Mutating a minibinder against the glycerol uptake operon antiterminator

The target is the glycerol uptake operon antiterminator regulatory protein of Staphylococcus aureus.

Target sequence: MNNNILPAIRNIKDLEKLIKTDYKMCVLLDMHIGHIKSIMELLKQNHIECFIHIDLIKGLSHDEFASEFIIQQYKPKGIVSTKSKVIKKRNH

Starting binder sequence: MNEKFIIQNLSDDAELEDEDLDLELEFFIMFDEGETYPGLAVRRGNRAIAIVGDPDATEAELEEMEEEVLARFEAYEASLQ

A model of the two together, with the target as the first chain:
Amino acid sequence: MNNNILPAIRNIKDLEKLIKTDYKMCVLLDMHIGHIKSIMELLKQNHIECFIHIDLIKGLSHDEFASEFIIQQYKPKGIVSTKSKVIKKRNH
Amino acid sequence: MNEKFIIQNLSDDAELEDEDLDLELEFFIMFDEGETYPGLAVRRGNRAIAIVGDPDATEAELEEMEEEVLARFEAYEASLQ
């Protein structure tokens, strides 16, 4: 079994810790919509990819249209939600 | 090739005892080299296990993944005792 560690960050302090490590992927949890751009820019500068947990972004609707916006604006490694409709795309 | 991830918060380096919290199923997609991969995670507090499926996973295969990720999470928690 291959178990990869995926660090999760909740704020800038956690991001500063992450940058000092060798990790190249993370999960963004518990973020305010107004901070995402700055965090994504810092991650890109440090060659770190991230998953964005849609449900935990404050100030954002947590639906499939919000996930599409986030994907197009920030091009994350992926997105996460407890709501399958946010994640699953319709094949219609 | 089902990749597995153990998700670990950087804001708290100590493991937490999460046994009283509810399990939560999380859905995700991963973008890699032009492909979109479905995935599932199970979380209890600060502990989570995620697995990634094939780009063409069927609904039945995704249901099997739900059972797999739960089993892996239970094994992970058992390994911490």
């Amino acid at each position: 079994m291959n178990n990869n560690i995926l660090p999760a960050i909740r704020n800038i302090k956690d991001l500063e810790k992450l940058i000092k490590t060798d990790y190249k992927m993370c999960v963004l949890l518990d973020m305010h919509i107004g901070h995402i751009k700055s965090i994504m820019e810092l991650l890109k500068q440090n060659h770190i990819e991230c998953f964005i947990h849609i449900d935990l972004i404050k100030g954002l609707s947590h639906d499939e249209f919000a996930s599409e916006f986030i994907i197009q604006q920030y091009k994350p490694k992926g997105i996460v939600s407890t709501k399958s409709k946010v994640i699953k795309k319709r094949n219609h | 090739m089902n990749e597995k991830f153990i998700i670990q918060n950087l804001s708290d380096d100590a493991e937490l005892e999460d046994e009283d919290l509810d399990l939560e199923l999380e859905f995700f997609i991963m973008f890699d080299e032009g492909e979109t991969y479905p995935g599932l995670a199970v979380r209890r507090g600060n502990r989570a296990i995620a697995i990634v499926g094939d780009p063409d996973a069927t609904e039945a295969e995704l249901e099997e993944m739900e059972e797999e990720v739960l089993a892996r999470f239970e094994a992970y928690e058992a390994s911490l005792q």

All structures and binding changes here are computer predictions, not laboratory measurements.

Round 1. Binder L25 grazes target T82, while binder F27 pairs its backbone with target S81 and rests on T82, S84 and I87. Does the L25->F, F27->G variant bind less or more avidly than the starting binder, our first working design? Result: Far less avidly, by prediction. F25 still grazes T82 and G27 keeps the backbone bond, but the ring's packing is gone and the binder shifts. Losing that ring is the likelier cause, though the two mutations are not separated.

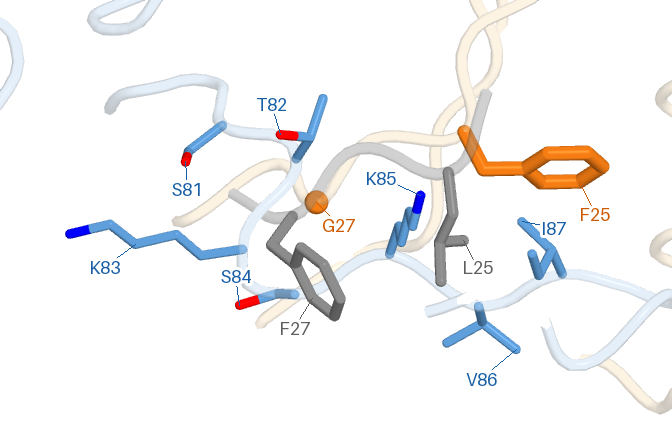
L25->F and F27->G near target S81, T82, S84 and I87, with old side chains gray, new ones orange and target residues blue. Here and below, any dashes link polar atoms that lie close in one sampled model; only those that persist from model to model count as bonds in the text.

Round 2. Binder E24 only brushes target T82. If you tried E24->A, what outcome would you anticipate? Result: A large decline in predicted binding. The binder can no longer be placed reliably on the target, and so faint an original contact does not explain why.

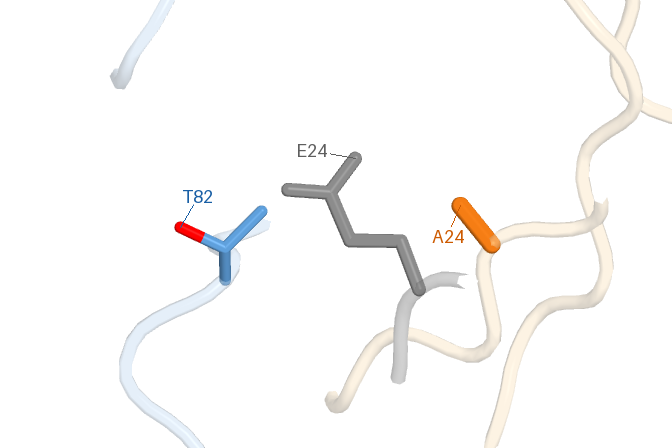
E24->A beside target T82.

Round 3. Binder E26 hydrogen-bonds to target H53 and lies against V80. Is E26->R bad news for binding? Result: Yes, the prediction is very bad news. R26 keeps both contacts and adds packing against target H53 and T82. The contacts do not account for the drop, but reversing the charge may be unfavourable here.

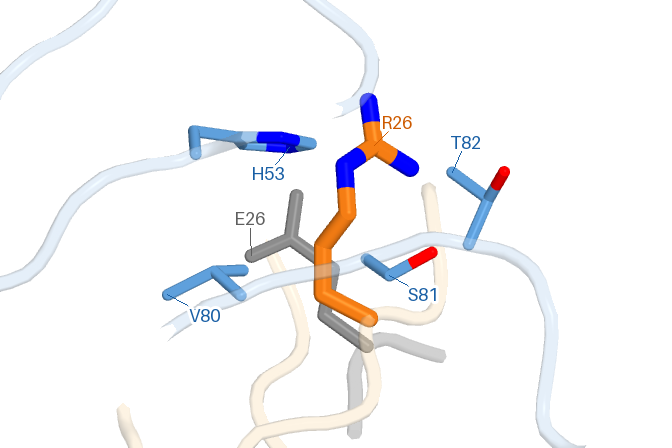
E26->R with target H53, V80, S81 and T82.

Round 4. Suppose L25->E were present, replacing a leucine that hardly reaches target T82. Would the binder become a poorer one? Result: Yes, it is predicted to be poorer. E25 makes the same faint contact, but binder E26 leaves target H53 and V80 for T82, and binder F28 loses target F51. The new charge may unsettle its neighbours on the strand.

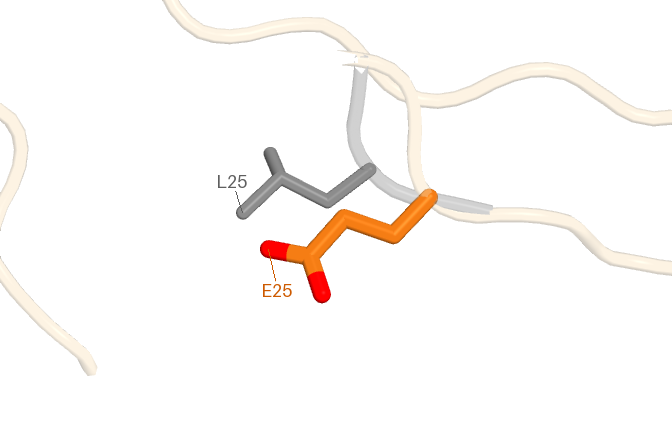
L25->E, with no target residue near enough to draw.

Round 5. Binder E24 skims target T82, and binder M30 lies against target F51 and K77. Does E24->Y with M30->E favour or disfavour binding? Result: The pair disfavours predicted binding. Y24 meets target T82 and K85, and E30 keeps its packing while adding a salt bridge to K77. However, binder F27 loses T82 and S84, which may outweigh those gains.

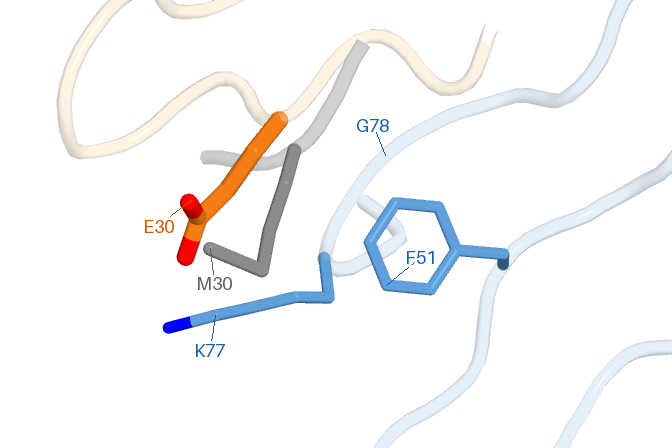
M30->E with target F51, K77 and G78.

Round 6. Binder K4, on the first strand, pairs its backbone with target N4. Binder F27, on the second, bonds to target S81 and covers T82, S84 and I87. Does the K4->R, F27->Y variant bind less or more avidly than the working design? Result: About equally avidly, as computed, so neither mutation is kept. R4 adds contact with target M1 and a hydrogen bond to N3. Y27 retains the old contacts, suggesting that either ring can serve.

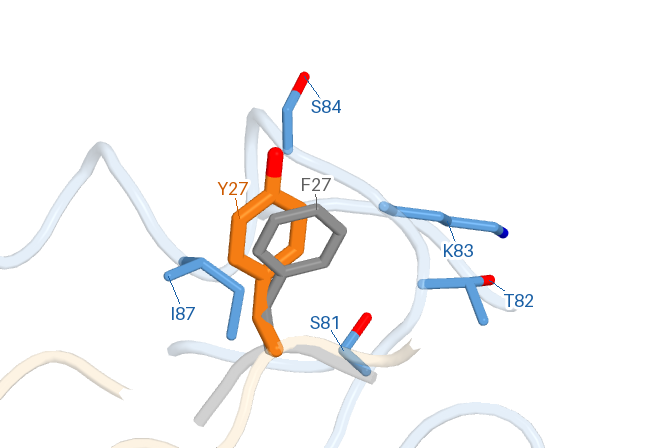
F27->Y with target S81, T82, S84 and I87.

Round 7. Binder E24 lightly touches target T82, while binder E26 bonds to target H53 and contacts V80. What would you anticipate from E24->N with E26->N? Result: A steep decline in modelled binding. N24 has no lasting contact, N26 keeps both partners, and binder M30 loses target K77. Removing two negative charges may be the cost, which would fit the earlier substitutions at both positions.

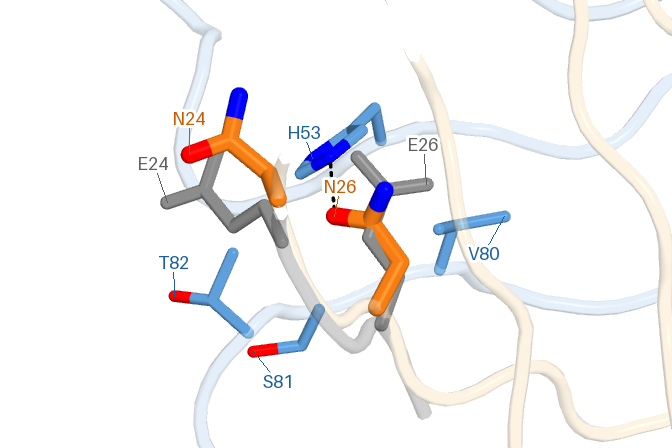
E24->N and E26->N with target H53, V80, S81 and T82.

Round 8. Binder L10, in a loop, nestles against target P7, I9 and L18. Binder F31 rests on target I71 and G78 and bonds through its backbone to K77. Is L10->Q with F31->D bad news? Result: Yes, predicted binding is much worse. Q10 holds only P7, D31 merely grazes target F51, K77 and G78, and binder F28 replaces F27 as the partner of target S81. Losing two hydrophobic anchors probably lets the strand slip, though each one's share is unknown.

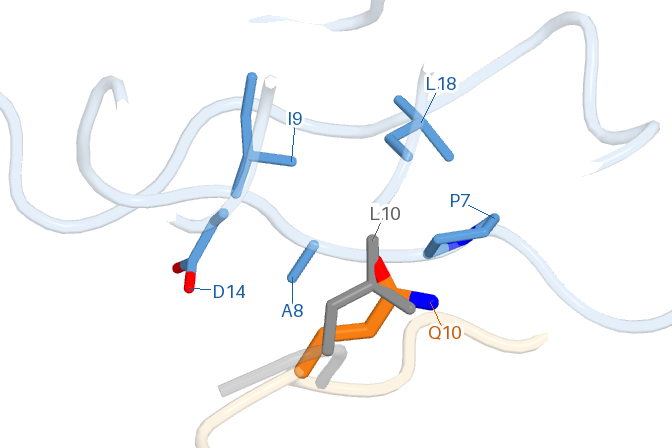
L10->Q with target P7, I9, D14 and L18.

Round 9. Binder F5 sits against target N4, L6 and M25. Suppose F5->H were present: would the binder be poorer? Result: No, it is predicted to be about as good, and the working design keeps F5. H5 only brushes N4, so the phenylalanine's packing seems dispensable in this setting.

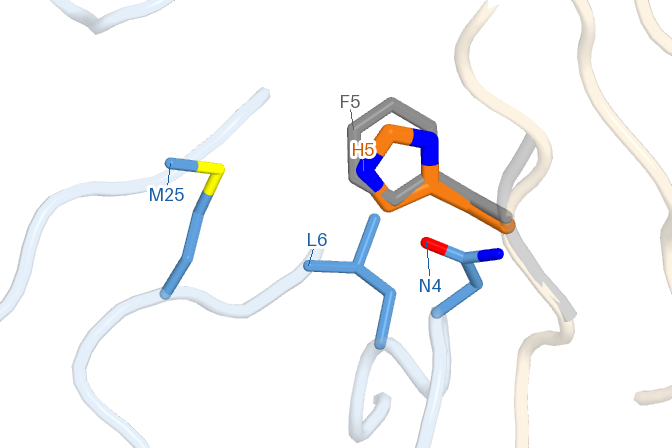
F5->H with target N4, L6 and M25.

Round 10. Binder L10 contacts target P7, I9 and L18, and binder F31 engages target I71, K77 and G78. Does L10->E with F31->W favour or disfavour binding? Result: It disfavours binding in the prediction. E10 has no stable contact, while W31 meets target G78 and R90 and pairs with I79. The binder shifts, with its I29 replacing F27 opposite target S81. A charge on a hydrophobic patch, an oversized ring, or both could be responsible.

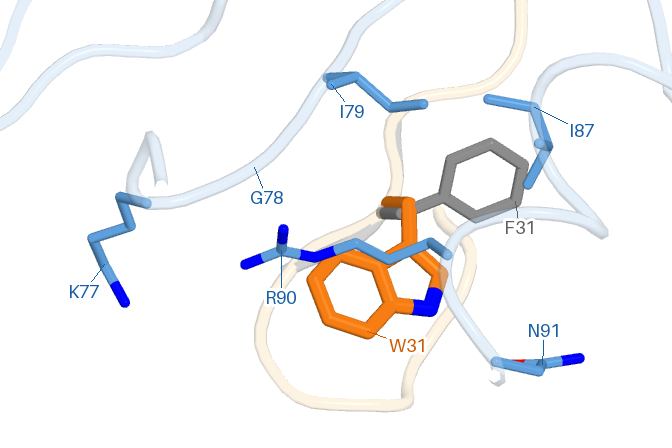
F31->W with target K77, G78, I79 and R90, the old binder overlaid on the new pose.

Round 11. Binder F28 lies on target F51 and V80. Does the F28->H variant bind less or more avidly? Result: Much less avidly, as modelled. H28 gives up that packing and takes over the backbone bond to target S81 as the binder moves, and binder E26 loses target H53 and V80. A smaller, polar ring probably anchors poorly on this hydrophobic surface.

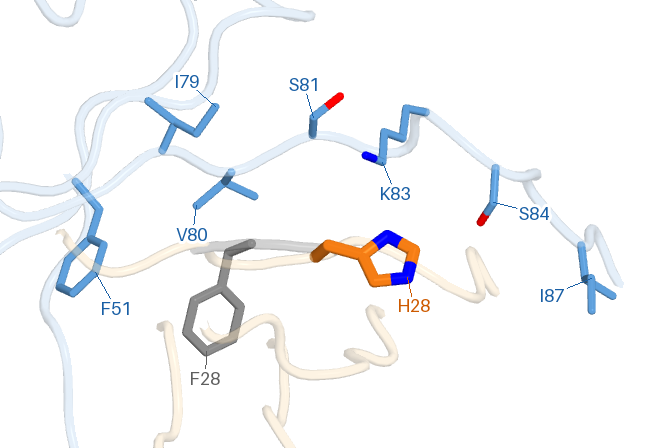
F28->H with target F51, I79, V80 and S81.

Round 12. Binder Q8 makes backbone hydrogen bonds with target L6 and A8. If you tried Q8->E, what would you expect? Result: An improvement in predicted binding, and E8 joins the working design. The backbone bonds persist. Binder L10 gains target K17 and binder E26 gains target T82, while binder I6 loses target I5. A negative charge may suit a target region bearing R10 and K17, although E8 shows no salt bridge.

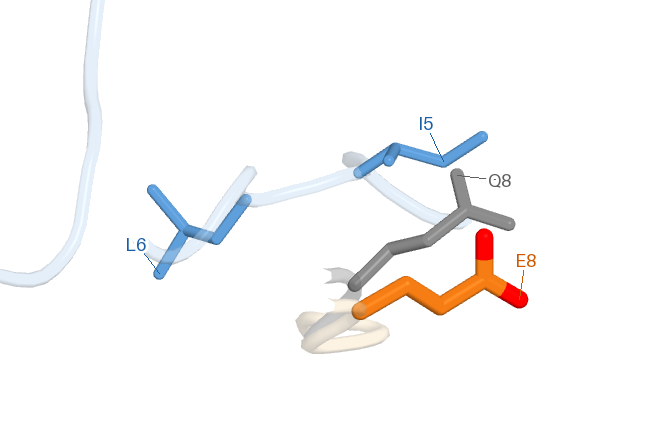
Q8->E with target I5 and L6.

Round 13. Binder K4 holds target N4 backbone to backbone. Is K4->V bad news for binding? Result: No, the prediction is good news, and V4 is carried forward. It keeps the bond and adds packing against target N3, while binder E3 gains a hydrogen bond to target N4. Valine's preference for strands may steady this end of the pairing.

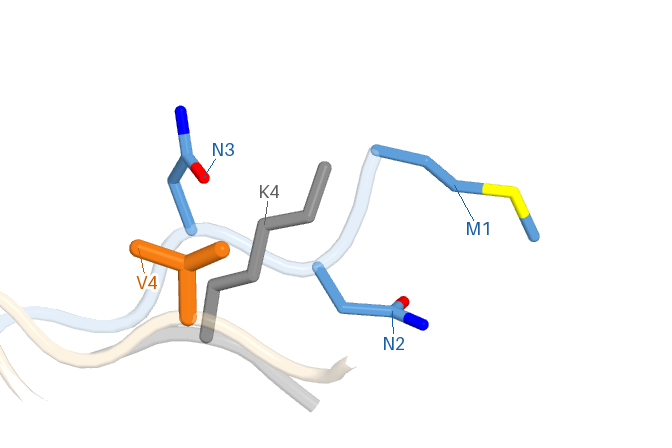
K4->V with target M1, N2 and N3.

Round 14. In the working design, binder F5 touches target N4 and L6. Would F5->L make it a poorer binder? Result: Yes, a poorer one by prediction, so F5 stays. L5 keeps both contacts, but binder F27 loses target K83 and binder F31 loses packing on target K77 and I79. Since histidine is tolerated in an earlier background, a flat ring may matter, though the local contacts do not show why.

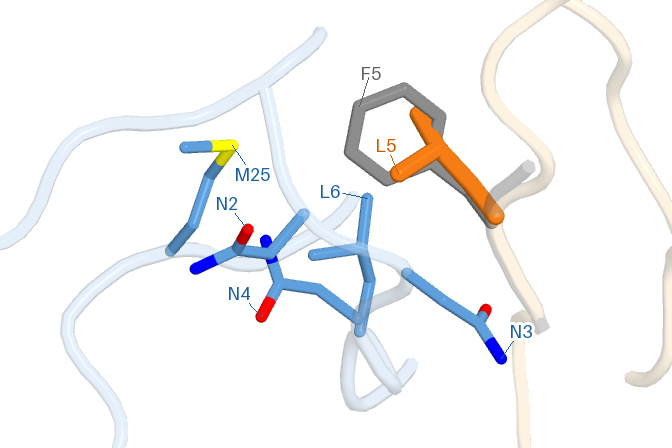
F5->L with target N4, L6 and M25.

Round 15. Binder L10 now contacts target P7, I9, D14, K17 and L18 and pairs its backbone with A8. Does L10->M favour or disfavour binding? Result: It is predicted to do neither, and is not adopted. M10 reproduces all these contacts, and binder S11 gains a hydrogen bond to target D14. One hydrophobic chain apparently stands in for another of similar size.

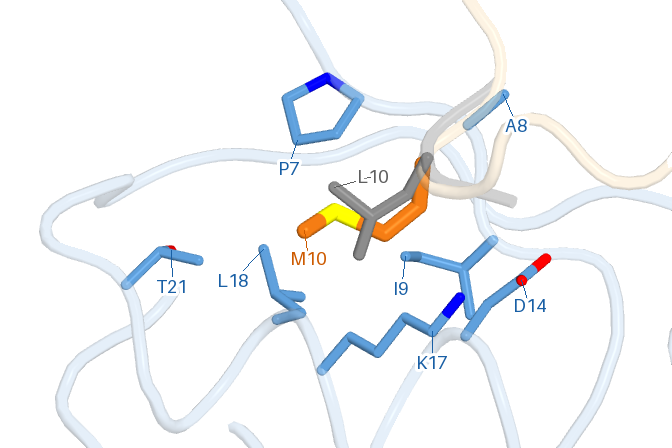
L10->M with target P7, I9, D14, K17 and L18.

Round 16. Binder F28 now rests on target L6, F51 and V80. Does the F28->Y variant bind less or more avidly? Result: Less avidly, as computed, so F28 stays. Y28 keeps F51 and V80 but loses L6. Binder I7 also loses target V27, and binder F31 its packing on target K77 and I79. As with histidine, a polar group seems ill suited to this site.

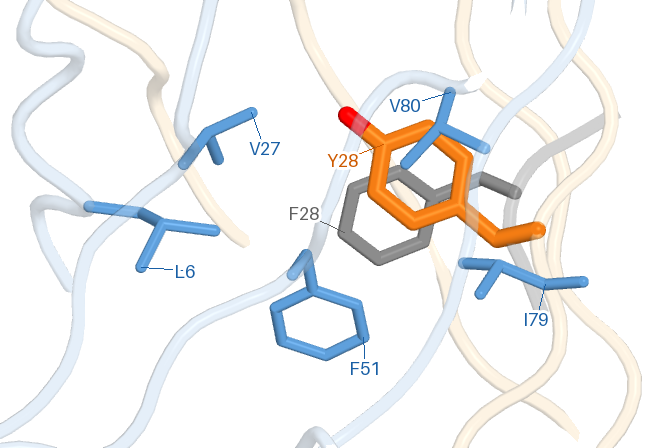
F28->Y with target L6, V27, F51 and V80.

Round 17. Binder L10 sits among target P7, I9, D14, K17 and L18 and bonds to A8, while binder D32 forms a salt bridge with target K77. What would you anticipate from L10->F with D32->E? Result: An improvement in modelled binding, and both enter the working design. F10 covers the same five residues, with its backbone now bonding to K17 instead of A8, and E32 keeps the salt bridge. The larger ring may fill the patch better, or the longer acid may reach K77 more easily, but neither is tested alone.

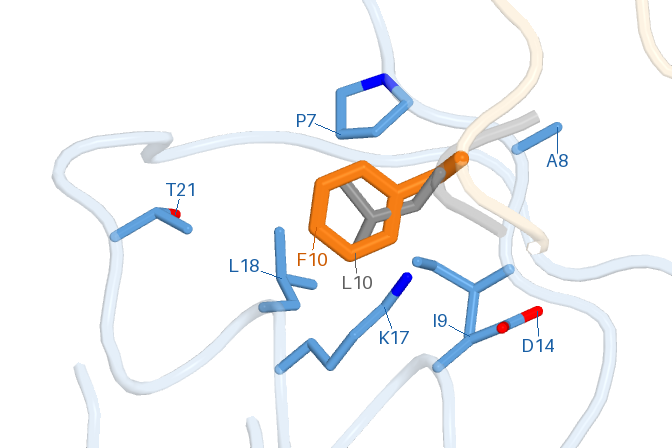
L10->F with target P7, I9, D14, K17 and L18.

Round 18. Binder A14 lies in a loop with no persistent target contact. Is A14->E bad news for binding? Result: Neither good nor bad, by prediction, and A14 remains. E14 makes no lasting contact either, which probably explains the indifference.

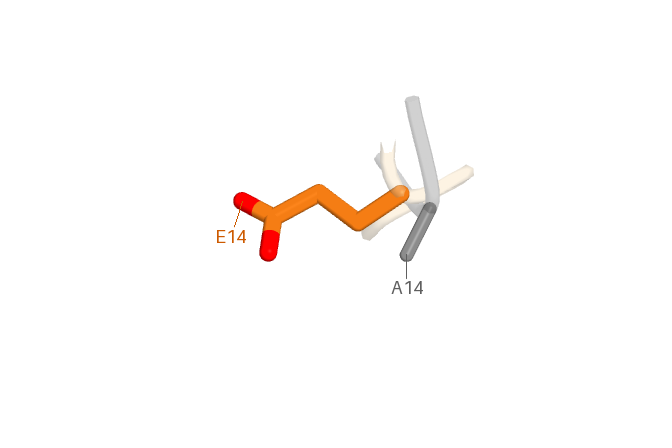
A14->E, with no target residue close enough to show.

The best design overall carries K4->V, Q8->E, L10->F and D32->E. It is predicted to bind far better than the starting binder, and its interface is modelled with confidence.

Final binder sequence: MNEVFIIENFSDDAELEDEDLDLELEFFIMFEEGETYPGLAVRRGNRAIAIVGDPDATEAELEEMEEEVLARFEAYEASLQ

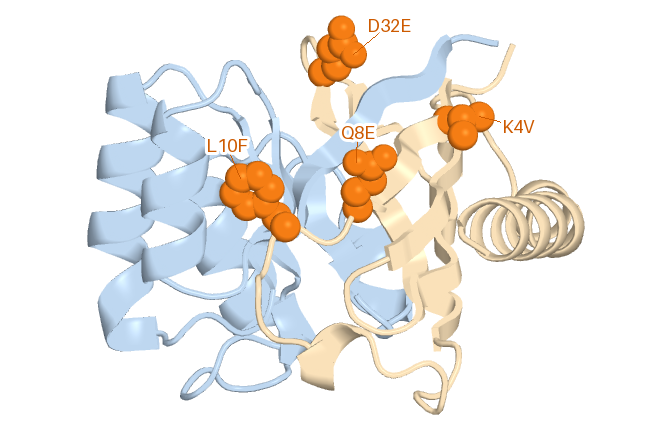
The final complex, with the target pale blue, the binder pale orange and side chains that differ from the start as orange spheres.

What does this target want from a binder? The predictions favour two binder strands that pair backbone to backbone with the target, one along target N4 to A8 and the other along K77 to S81. On the first, they prefer valine at binder position 4, glutamate at 8 and a ring over leucine at 5, with binder I7 lying on target L6 and V27. Binder position 10 suits a sizeable hydrophobic side chain facing target P7, I9 and L18.

On the second strand, they favour phenylalanine or tyrosine at 27 against target T82, S84 and I87, phenylalanine at 28 on target F51 and V80, and phenylalanine at 31 by target I71 and G78. Acidic binder residues flank this hydrophobic run: E26 bonds to target H53, E32 bridges to target K77, and E24 matters despite scant contact.

The predictions argue against replacing binder E24 or E26, putting glutamate at 25, or using a polar ring at 28. On the weaker evidence of paired mutations, they also discourage glycine at 27, polar residues at 10, and aspartate or tryptophan at 31. Extra contacts alone do not ensure better predicted binding, and every variant that slides the second strand out of its original pairing fares worse.